The target is a DUF7344 domain-containing protein from Halobacteriales.

Target sequence: MSVTEGYKPAEVHALLGNQRRFLVVEYLSMFDSGVDVEVRHVARVIRAVETGTPPHRIGADEYESAYNGLIQRHLPRLASAGLVEYDEQRKEIRVTDRLNQYAMVCAFTKSVSLGEPDE

Starting antibody Fv, numbered sequentially along each chain: VH: EVQLQQSGVELVRAGSSVKMSCKASGYTFTDYAINWVKQRPGQGLEWIGYNYALFDATTYNEKFKGKTTLTVDKSSNTAYMQLRSLTSEDSAVYFCARGGLSVPPSIFDYWGQGTTLTVSS VL: DIQMTQIPSSLSASLGDRVSISCRASQDINIALNWYQQKPDGTIKLLIYFASRLYSGVPSRFSGSGSGTDYSLTISNLEQEDIATYFCQQGYKRPATFGGGTKLEIK

The two are predicted to dock like this:
């Protein structure tokens, strides 16, 4: 089985251990590799999910908190792991093949429970 | 038990639009995407796209952009597919299927029963 | 798009037989390959995911194997209920694509 050969369990757990970072990876996996996505768009979507509020109704303070968290903490961490290419000047995120592979590894890890009954 | 219940048979005229539904039950609707798949006799199965209610967002197969609109109603746990400008090429059975995102691996673990669409001239 | 070539398009076999269905991808899909069964009434069910993992509730006479571009589904000890059309599907890259199907009949 070669699906997991390119990753380390501790690295996966560290990246998944932050809910906002997990949501960022989940959302970006909706895009094809090589697509550029604006940080402000990601921040708005992620905050909307976190608060249960439609993206267009996110308040300025809530938006800025999510945006700053992405810029200062989460995007640098994801970029250092090679999951995204973060253009700090343009504030754009490029989705990489490695992000798709990481999401596949996460899905594979979850698949051990596919078809098992809940409770 | 996870179930996807699709709307009934549709007989429609060419040039018109149709909207079909897929009602989900037995799981948290926002945890999974709802995918749509077209089956024509002799043409096999074609993936149309998905809607992921968590993000209120959709992804389309380029082949079906412009032909289709995928939406969800979170309050009723129902996904919808609208087909427009119908032609005989749109006559098919359409399935909804629960699955993960199409990237990473899409695994369609539960399927609706299918909605048969017949487009008459 | 990743092309999925499925062989054979149909086959006929006897109860108790062992059959295999081949599925080839136009590029490496790194075991992101699933198998589905479509019964004559049109209902579709997942059988195998990630090339070789048996979905819960699927009889152990179904098995999958393969890697890279070449995959197979094997059905051992065929039973009457196995009359169906079988599809492979890659989930490695968008758009998800399916093989052309294999219609299995039992004599």
């Amino acid at each position: 089985m070669s699906v997991t050969e390119g990753y380390k369990p501790a690295e996966v757990h560290a990246l998944l251990g932050n809910q906002r970072r997990f949501l960022v990876v989940e959302y970006l996996s909706m895009f094809d590799s090589g697509v550029d996505v604006e940080v402000r768009h990601v921040a708005r979507v992620i905050r909307a999910v976190e608060t249960g509020t439609p993206p267009h109704r996110i308040g300025a303070d809530e938006y800025e908190s999510a945006y700053n968290g992405l810029i200062q903490r989460h995007l640098p961490r994801l970029a250092s792991a090679g999951l995204v290419e973060y253009d700090e000047q343009r504030k754009e995120i490029r989705v990489t093949d490695r992000l798709n592979q990481y999401a596949m590894v996460c899905a594979f890890t979850k698949s051990v429970s596919l078809g098992e009954p809940d409770e | 038990e996870v179930q996807l219940q699709q709307s009934g048979v549709e007989l429609v005229r060419a040039g018109s639009s149709v909207k079909m539904s897929c009602k989900a039950s037995g799981y948290t609707f926002t945890d999974y995407a709802i995918n749509w798949v077209k089956q024509r006799p002799g043409q096999g199965l074609e993936w149309i796209g998905y809607n992921y209610a968590l993000f209120d967002a959709t992804t389309y197969n380029e082949k079906f952009k412009g032909k289709t609109t995928l939406t969800v109603d979170k309050s009723s746990n129902t996904a919808y597919m609208q087909l427009r400008s119908l032609t005989s090429e749109d006559s098919a059975v359409y399935f909804c299927a629960r699955g993960g995102l199409s990237v990473p691996p899409s695994i369609f673990d539960y399927w609706g029963q299918g909605t048969t669409l017949t487009v008459s001239s | 798009d990743i092309q999925m070539t499925q062989i054979p398009s149909s086959l006929s076999a006897s109860l108790g037989d062992r059959v295999s269905i081949s599925c080839r991808a136009s590029q490496d899909i790194n075991i992101a390959l699933n198998w589905y069964q479509q019964k004559p009434d049109g209902t579709i069910k997942l059988l195998i995911y990630f090339a070789s993992r048996l979905y819960s509730g699927v009889p152990s006479r179904f098995s999958g194997s393969g890697s890279g571009t070449d995959y197979s589904l094997t059905i051992s000890n065929l039973e009457q209920e196995d009359i169906a059309t079988y599809f492979c599907q890659q989930g490695y890259k968008r758009p998800a694509t399916f093989g052309g199907g294999t219609k299995l009949e039992i004599k």

Every structure and outcome here comes from computational prediction, and nothing has been measured in an assay.

## Heavy 101 and light 50

Relative to the starting design, our first running best, heavy L101M/light F50Y is predicted to bind worse. Heavy L101, in CDR-H3, only grazes the target, while light F50, in CDR-L2, rests against a helix at target A107, F108 and S111. Tyrosine adds a hydroxyl to that ring, which may be awkward in a largely nonpolar spot. But the mutant has no reliable pose, so we cannot tell which edit is responsible.

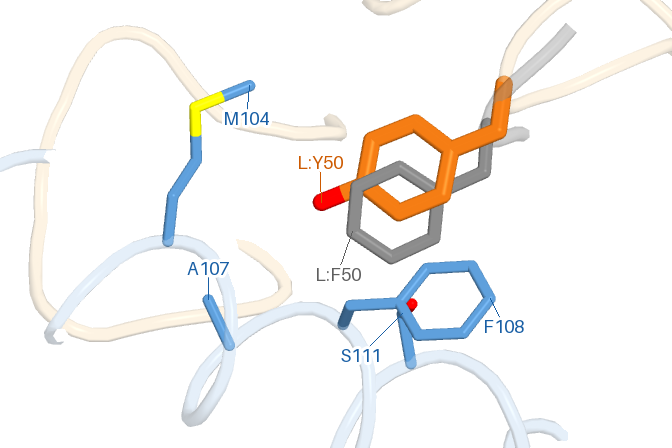
Light F50Y is shown by target M104, A107, F108 and S111, with the old side chain gray, the new one orange and target residues blue. Each close-up shows one of several predicted models, with close polar atoms joined by dashes; the text goes by what most predictions agree on, which may be fewer bonds.

## A pair in CDR-L1

If light N30S/I31L is made, binding to the target is expected to be poorer. Light N30 brushes target S2, V3 and M104, and light I31 leans on target V3. These look like gentle changes, a smaller polar residue and an isomer, yet the mutant cannot be placed with confidence. Such sparse starting contacts do little to explain the loss.

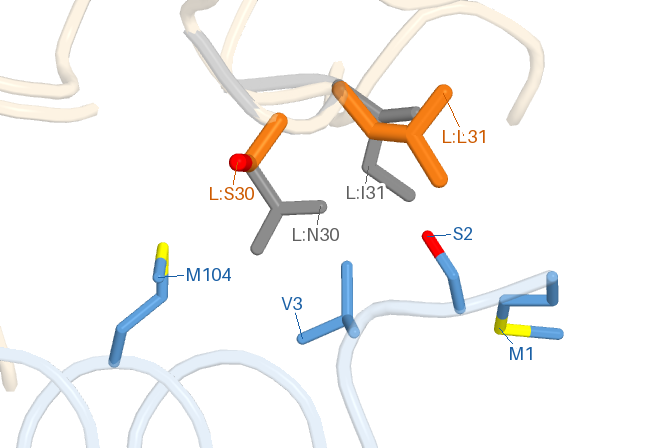
Light N30S/I31L is laid onto the earlier pose, near target S2, V3 and M104.

## Heavy 52 and light 56

When heavy Y52F/light S56N is modeled, the complex is destabilized. Heavy Y52, in CDR-H2, hydrogen-bonds to target E26 and lies against target M30. Phenylalanine keeps the ring but lacks the hydroxyl for that bond, which is a plausible cost. However, light S56, beside target G115, grows at the same time, and we have no dependable pose to help separate the two.

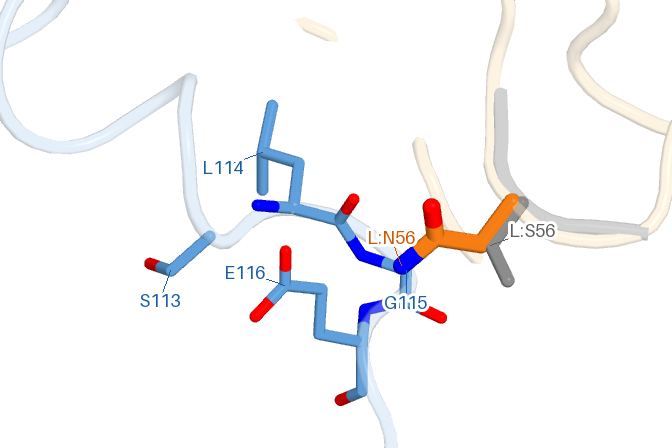
Light S56N is overlaid on the earlier pose, beside target L114, G115 and E116.

## Light 55 and 94

The light Y55H/R94K mutant's predicted engagement with the target remains steady. Light Y55 covers target L114 and G115, whereas histidine finds no consistent partner. Light R94, in CDR-L3, hydrogen-bonds to the backbone of target S29, M30 and F31 and forms a salt bridge with target D32. Lysine keeps only the bonds to S29 and F31. So neither the tyrosine's contacts nor the salt bridge seems essential here. A tie is not carried forward, and the starting design remains the running best.

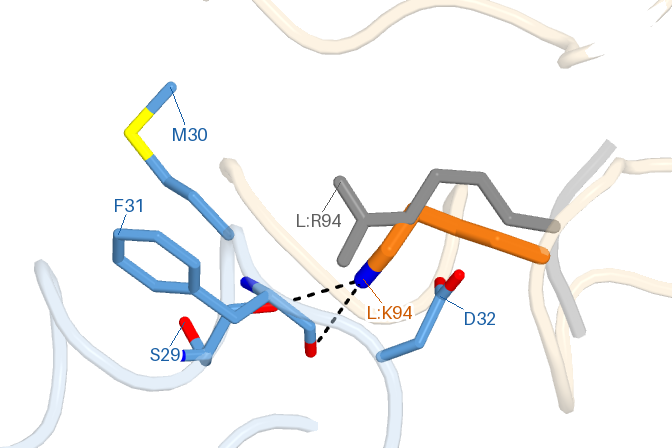
Light R94K is shown with target S29, M30, F31 and D32.

## Heavy 104 and 106

Heavy P104L/S106L seems to enhance the computed affinity. Both positions are in CDR-H3. Leucine at heavy 104 meets target M104, just as the proline did, and heavy 106 has no lasting contact before or after. The new contacts appear elsewhere: heavy V103 reaches target F22, light N30 settles against target V3, and light I31 meets target F108. Replacing proline frees the backbone, so perhaps the loop seats differently, though we cannot credit either edit alone. Both enter the running best.

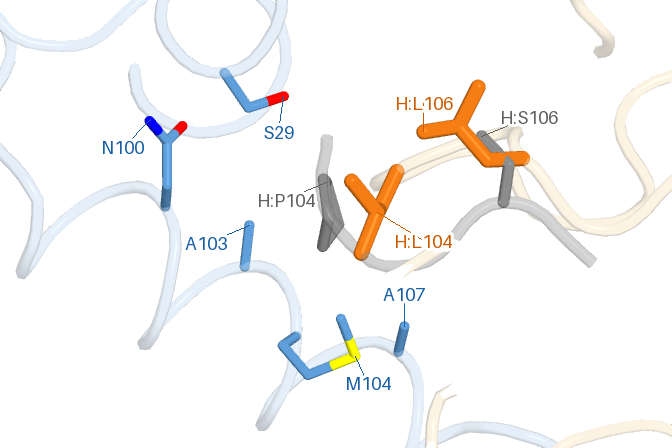
Heavy P104L/S106L is shown near target S29, N100, A103, M104 and A107.

## Light 49 and 56

Relative to the running best, light Y49P/S56F is predicted to bind worse. Light Y49, a framework residue just before CDR-L2, now lies against target L114 and hydrogen-bonds to its backbone. Proline does neither. Light S56 bonds to the backbone of target G115, while phenylalanine, with no hydroxyl, merely touches target E116. The pose shifts, and although new hydrogen bonds form, those from heavy T59 to target M30 and heavy S102 to target E26 disappear. Losing the hold near the target's C-terminus may unsettle the whole arrangement.

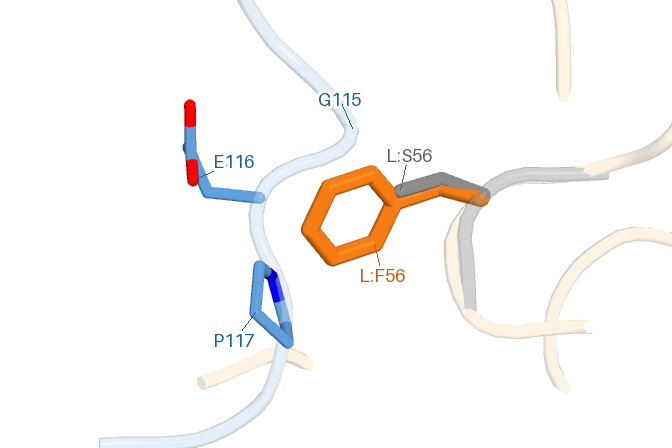
Light S56F is shown near target G115, E116 and P117, with the old binder laid onto the new pose.

## A pair in CDR-L2

If light R53T/Y55Q is made, binding is expected to be much poorer. Light R53 stretches along target F108 and hydrogen-bonds to target S111, and light Y55 covers target L114 and G115. No trustworthy pose emerges for the mutant. Recall that histidine at light 55 was tolerated in an earlier pair. That casts suspicion on the short threonine, which lacks arginine's reach, but glutamine is a different replacement and could contribute too.

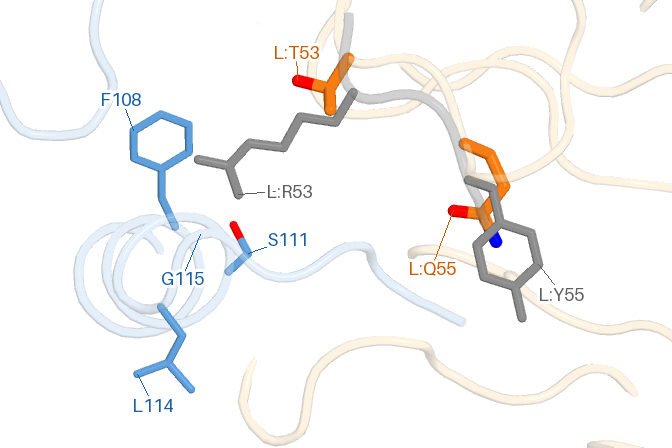
Light R53T/Y55Q is shown with target F108, S111, L114 and G115.

## Heavy 55 and 101

When heavy F55H/L101V is modeled, the complex is strongly destabilized. Heavy F55, in CDR-H2, sits among target E26, Y27, M30, V45 and V49, a mostly hydrophobic patch spanning two helical stretches. Heavy L101 by now lies along target A107, S111 and L114. Histidine makes the first side chain more polar, and valine shortens the second. Either could spoil a nonpolar fit, and the mutant's position is too uncertain to tell us more.

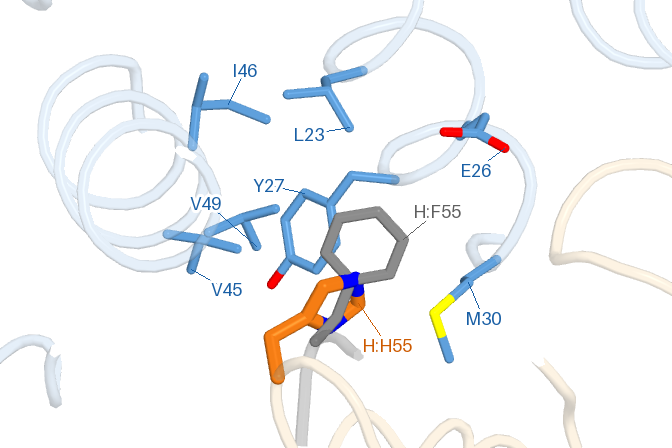
Heavy F55H is superimposed on the earlier pose, among target L23, E26, Y27, M30, V45 and V49.

## Heavy 105 and light 32

The heavy P105L/light A32V mutant's predicted engagement with the target intensifies. Heavy P105 has no stable contact in the running best, but leucine reaches target A103 and M104, a nonpolar surface that should suit it. Light 32, in CDR-L1, goes the other way: alanine sits against target M104, and valine only skims it.

Around them, heavy L104 gains target L99 and heavy Y52 recovers its bond to target E26, while heavy S102 loses its own. The new leucine is the more obvious explanation, but it is not tested alone. We carry both edits forward.

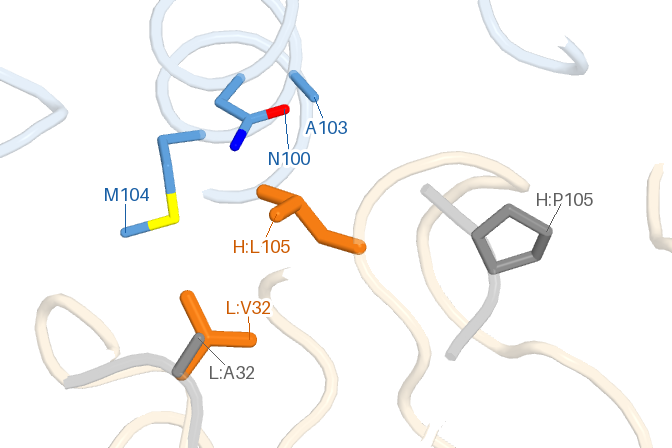
Heavy P105L/light A32V is shown by target N100, A103 and M104, with the old binder laid onto the new pose.

## Heavy 101 and light 49

Heavy L101Q/light Y49G seems to diminish the computed affinity. Heavy L101 touches target A107 and L114, whereas polar glutamine makes only glancing contact with target E26, K110 and S111. Glycine at light 49 removes the ring that also met target L114. Both edits therefore take hydrophobic cover from the same target leucine, a reasonable explanation for the loss. Light F50 also slips off target A107.

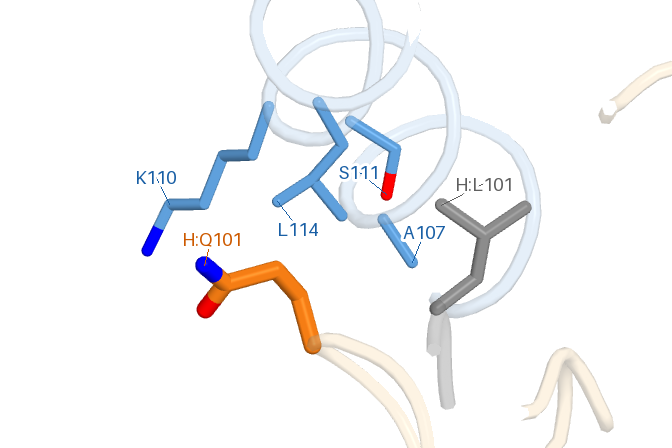
Heavy L101Q is shown with target A107, K110, S111 and L114.

## Light 56 and 92

Relative to the running best, light S56F/Y92D is predicted to bind worse. Light 56 trades target G115 for P117. Light Y92, in CDR-L3, rests on target N100, while the short, charged aspartate scarcely reaches target M104. Heavy T59 loses its backbone bond to target M30, and heavy L101 leaves target A107 and L114. Both mutants carrying light S56F have lost that T59 bond, which is suggestive, although each carries another edit.

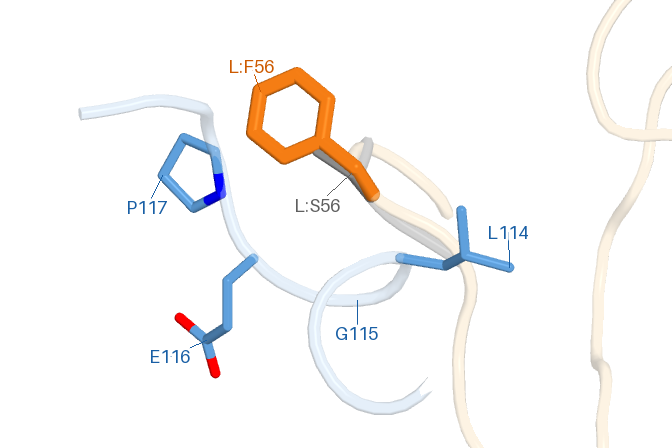
Light S56F is shown near target L114, G115, E116 and P117, with the old binder placed on the new pose.

## Light 49 alone

If light Y49M is made, binding is expected to be comparable. Methionine keeps the tyrosine's contact with target L114 and adds target S111, while neighboring contacts are both gained and lost. Because this edit comes alone, we learn something specific: the position does not appear to need a ring or a hydroxyl, and a long nonpolar side chain can stand in. The running best keeps its tyrosine.

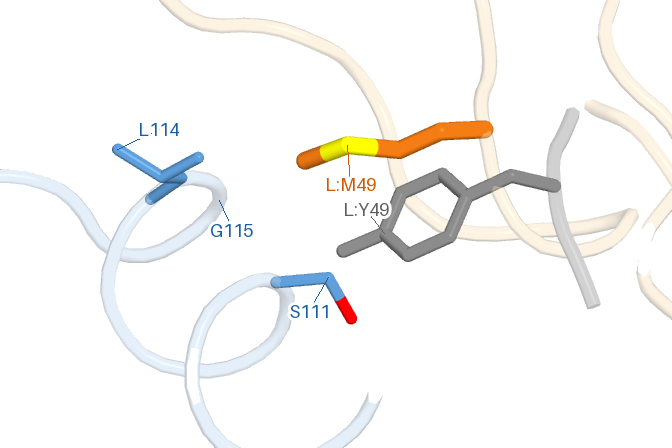
Light Y49M is shown beside target S111, L114 and G115.

## Heavy 32 alone

When heavy Y32D is modeled, the complex is stabilized. Yet neither tyrosine nor aspartate at this CDR-H1 position holds a contact with the target. Elsewhere, heavy L54 gains target L23 and heavy L104 gains target S29, while heavy L101 and light Y49 both let go of target L114. The gain belongs to this edit, but the contacts do not explain it, and the effect may be indirect. Heavy D32 joins the running best.

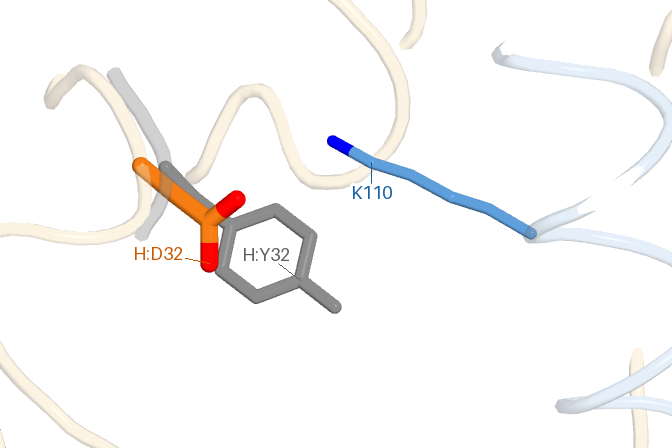
Heavy Y32D is shown with target K110.

## Heavy 104 and 105

The heavy L104G/L105S mutant's predicted engagement with the target fades sharply. Heavy L104 spans target S29, L99 and N100, and heavy L105 covers target A103 and M104. Glycine retains just a trace of contact with target S29, and serine has no steady partner. The bond from heavy Y52 to target E26 goes as well. We can infer that the leucines together supply important nonpolar bulk, though glycine may also loosen the loop.

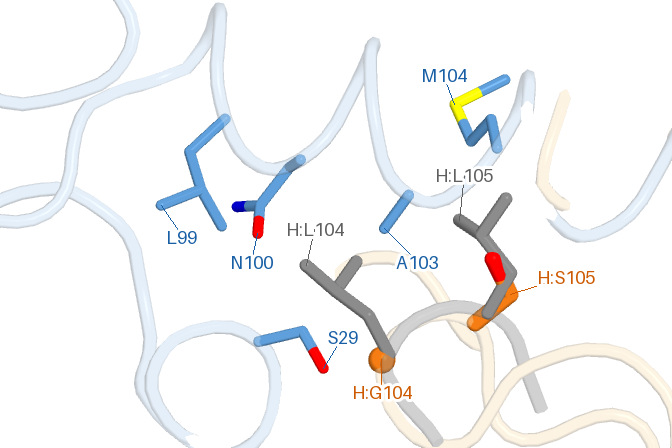
Heavy L104G/L105S is shown with target S29, L99, N100, A103 and M104.

## Heavy 50 and 104

Heavy Y50M/L104T seems to diminish the computed affinity. At heavy 50, in CDR-H2, methionine touches target M30 just as tyrosine does. Threonine at heavy 104 hydrogen-bonds to both the side chain and backbone of target S29 and meets target A103, but gives up target L99 and N100. Notice that extra hydrogen bonds do not ensure a better prediction. They may not repay the loss of leucine's reach, although the missing ring at heavy 50 could also matter.

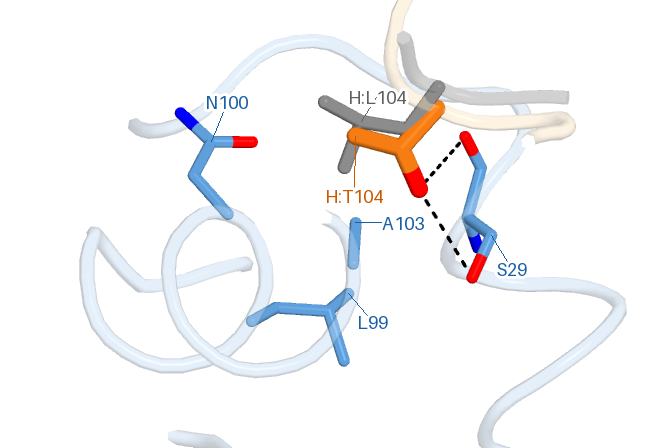
Heavy L104T is shown with target S29, L99, N100 and A103.

## Glutamate at light 49

Relative to the running best, light Y49E is predicted to bind far worse. Tyrosine lies against target S111, and glutamate hydrogen-bonds to it instead. Meanwhile, light F50 loses target A107, light I31 loses target M104, and heavy L54 loses target L23. A carboxylate is costly to shield from water, and a bond to serine may not compensate. Taken with the tolerated methionine and the unfavorable pairs containing proline or glycine, this suggests a preference for an uncharged, sizable side chain.

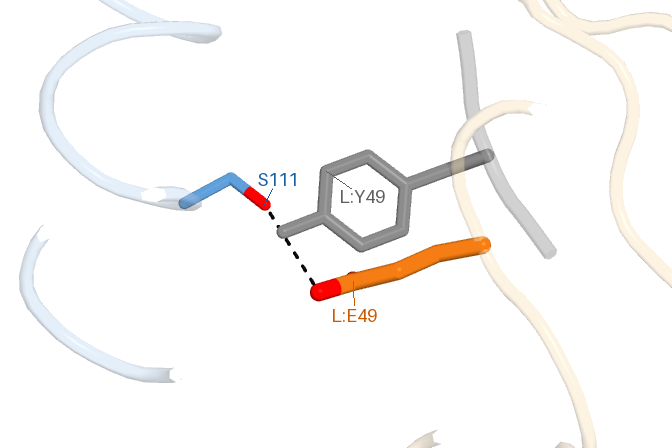
Light Y49E is shown next to target S111.

## What the target wants

The best design overall carries heavy Y32D/P104L/P105L/S106L and light A32V. It is predicted to bind far better than the starting design, with moderate confidence in the modeled interface.

Final sequence: VH: EVQLQQSGVELVRAGSSVKMSCKASGYTFTDDAINWVKQRPGQGLEWIGYNYALFDATTYNEKFKGKTTLTVDKSSNTAYMQLRSLTSEDSAVYFCARGGLSVLLLIFDYWGQGTTLTVSS VL: DIQMTQIPSSLSASLGDRVSISCRASQDINIVLNWYQQKPDGTIKLLIYFASRLYSGVPSRFSGSGSGTDYSLTISNLEQEDIATYFCQQGYKRPATFGGGTKLEIK

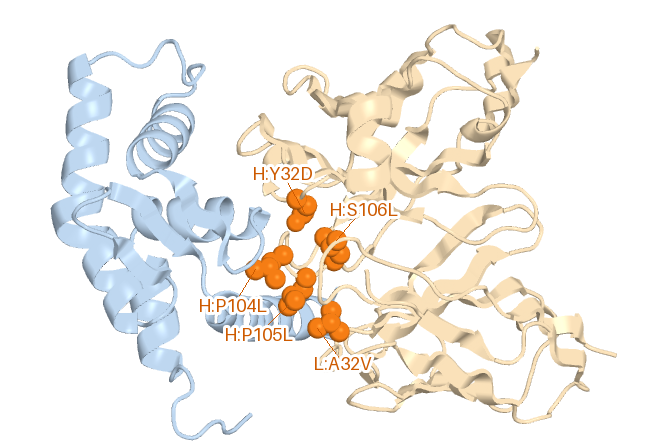
The final complex is shown with the target pale blue, the binder pale orange and side chains that differ from the start as orange spheres.

The predictions favor nonpolar coverage of two neighboring surfaces. On the first, heavy F55 sits among target L23, Y27, V45 and V49, with heavy L54 alongside. Heavy Y50 and Y52 cover target M30, and hydrogen bonds run from heavy Y52 to target E26 and from heavy T59 to the target's M30 backbone. Light R94 bonds to the backbone of target S29 through F31, where lysine also seems acceptable.

On the second surface, from target L99 to S111, the predictions favor leucines at heavy 101, 104 and 105, phenylalanine at light 50, the long arginine at light 53, and tyrosine or methionine at light 49. They also favor aspartate at heavy 32, for no evident reason. Heavy L106 and light V32 come along in favorable pairs, with their own contributions unknown.

The clearest thing to avoid is a negative charge at light 49. The predictions also disfavor shrinking the CDR-H3 contact leucines or making them polar, histidine at heavy 55, threonine at light 53 and phenylalanine at light 56, although all of those lessons rest on paired edits.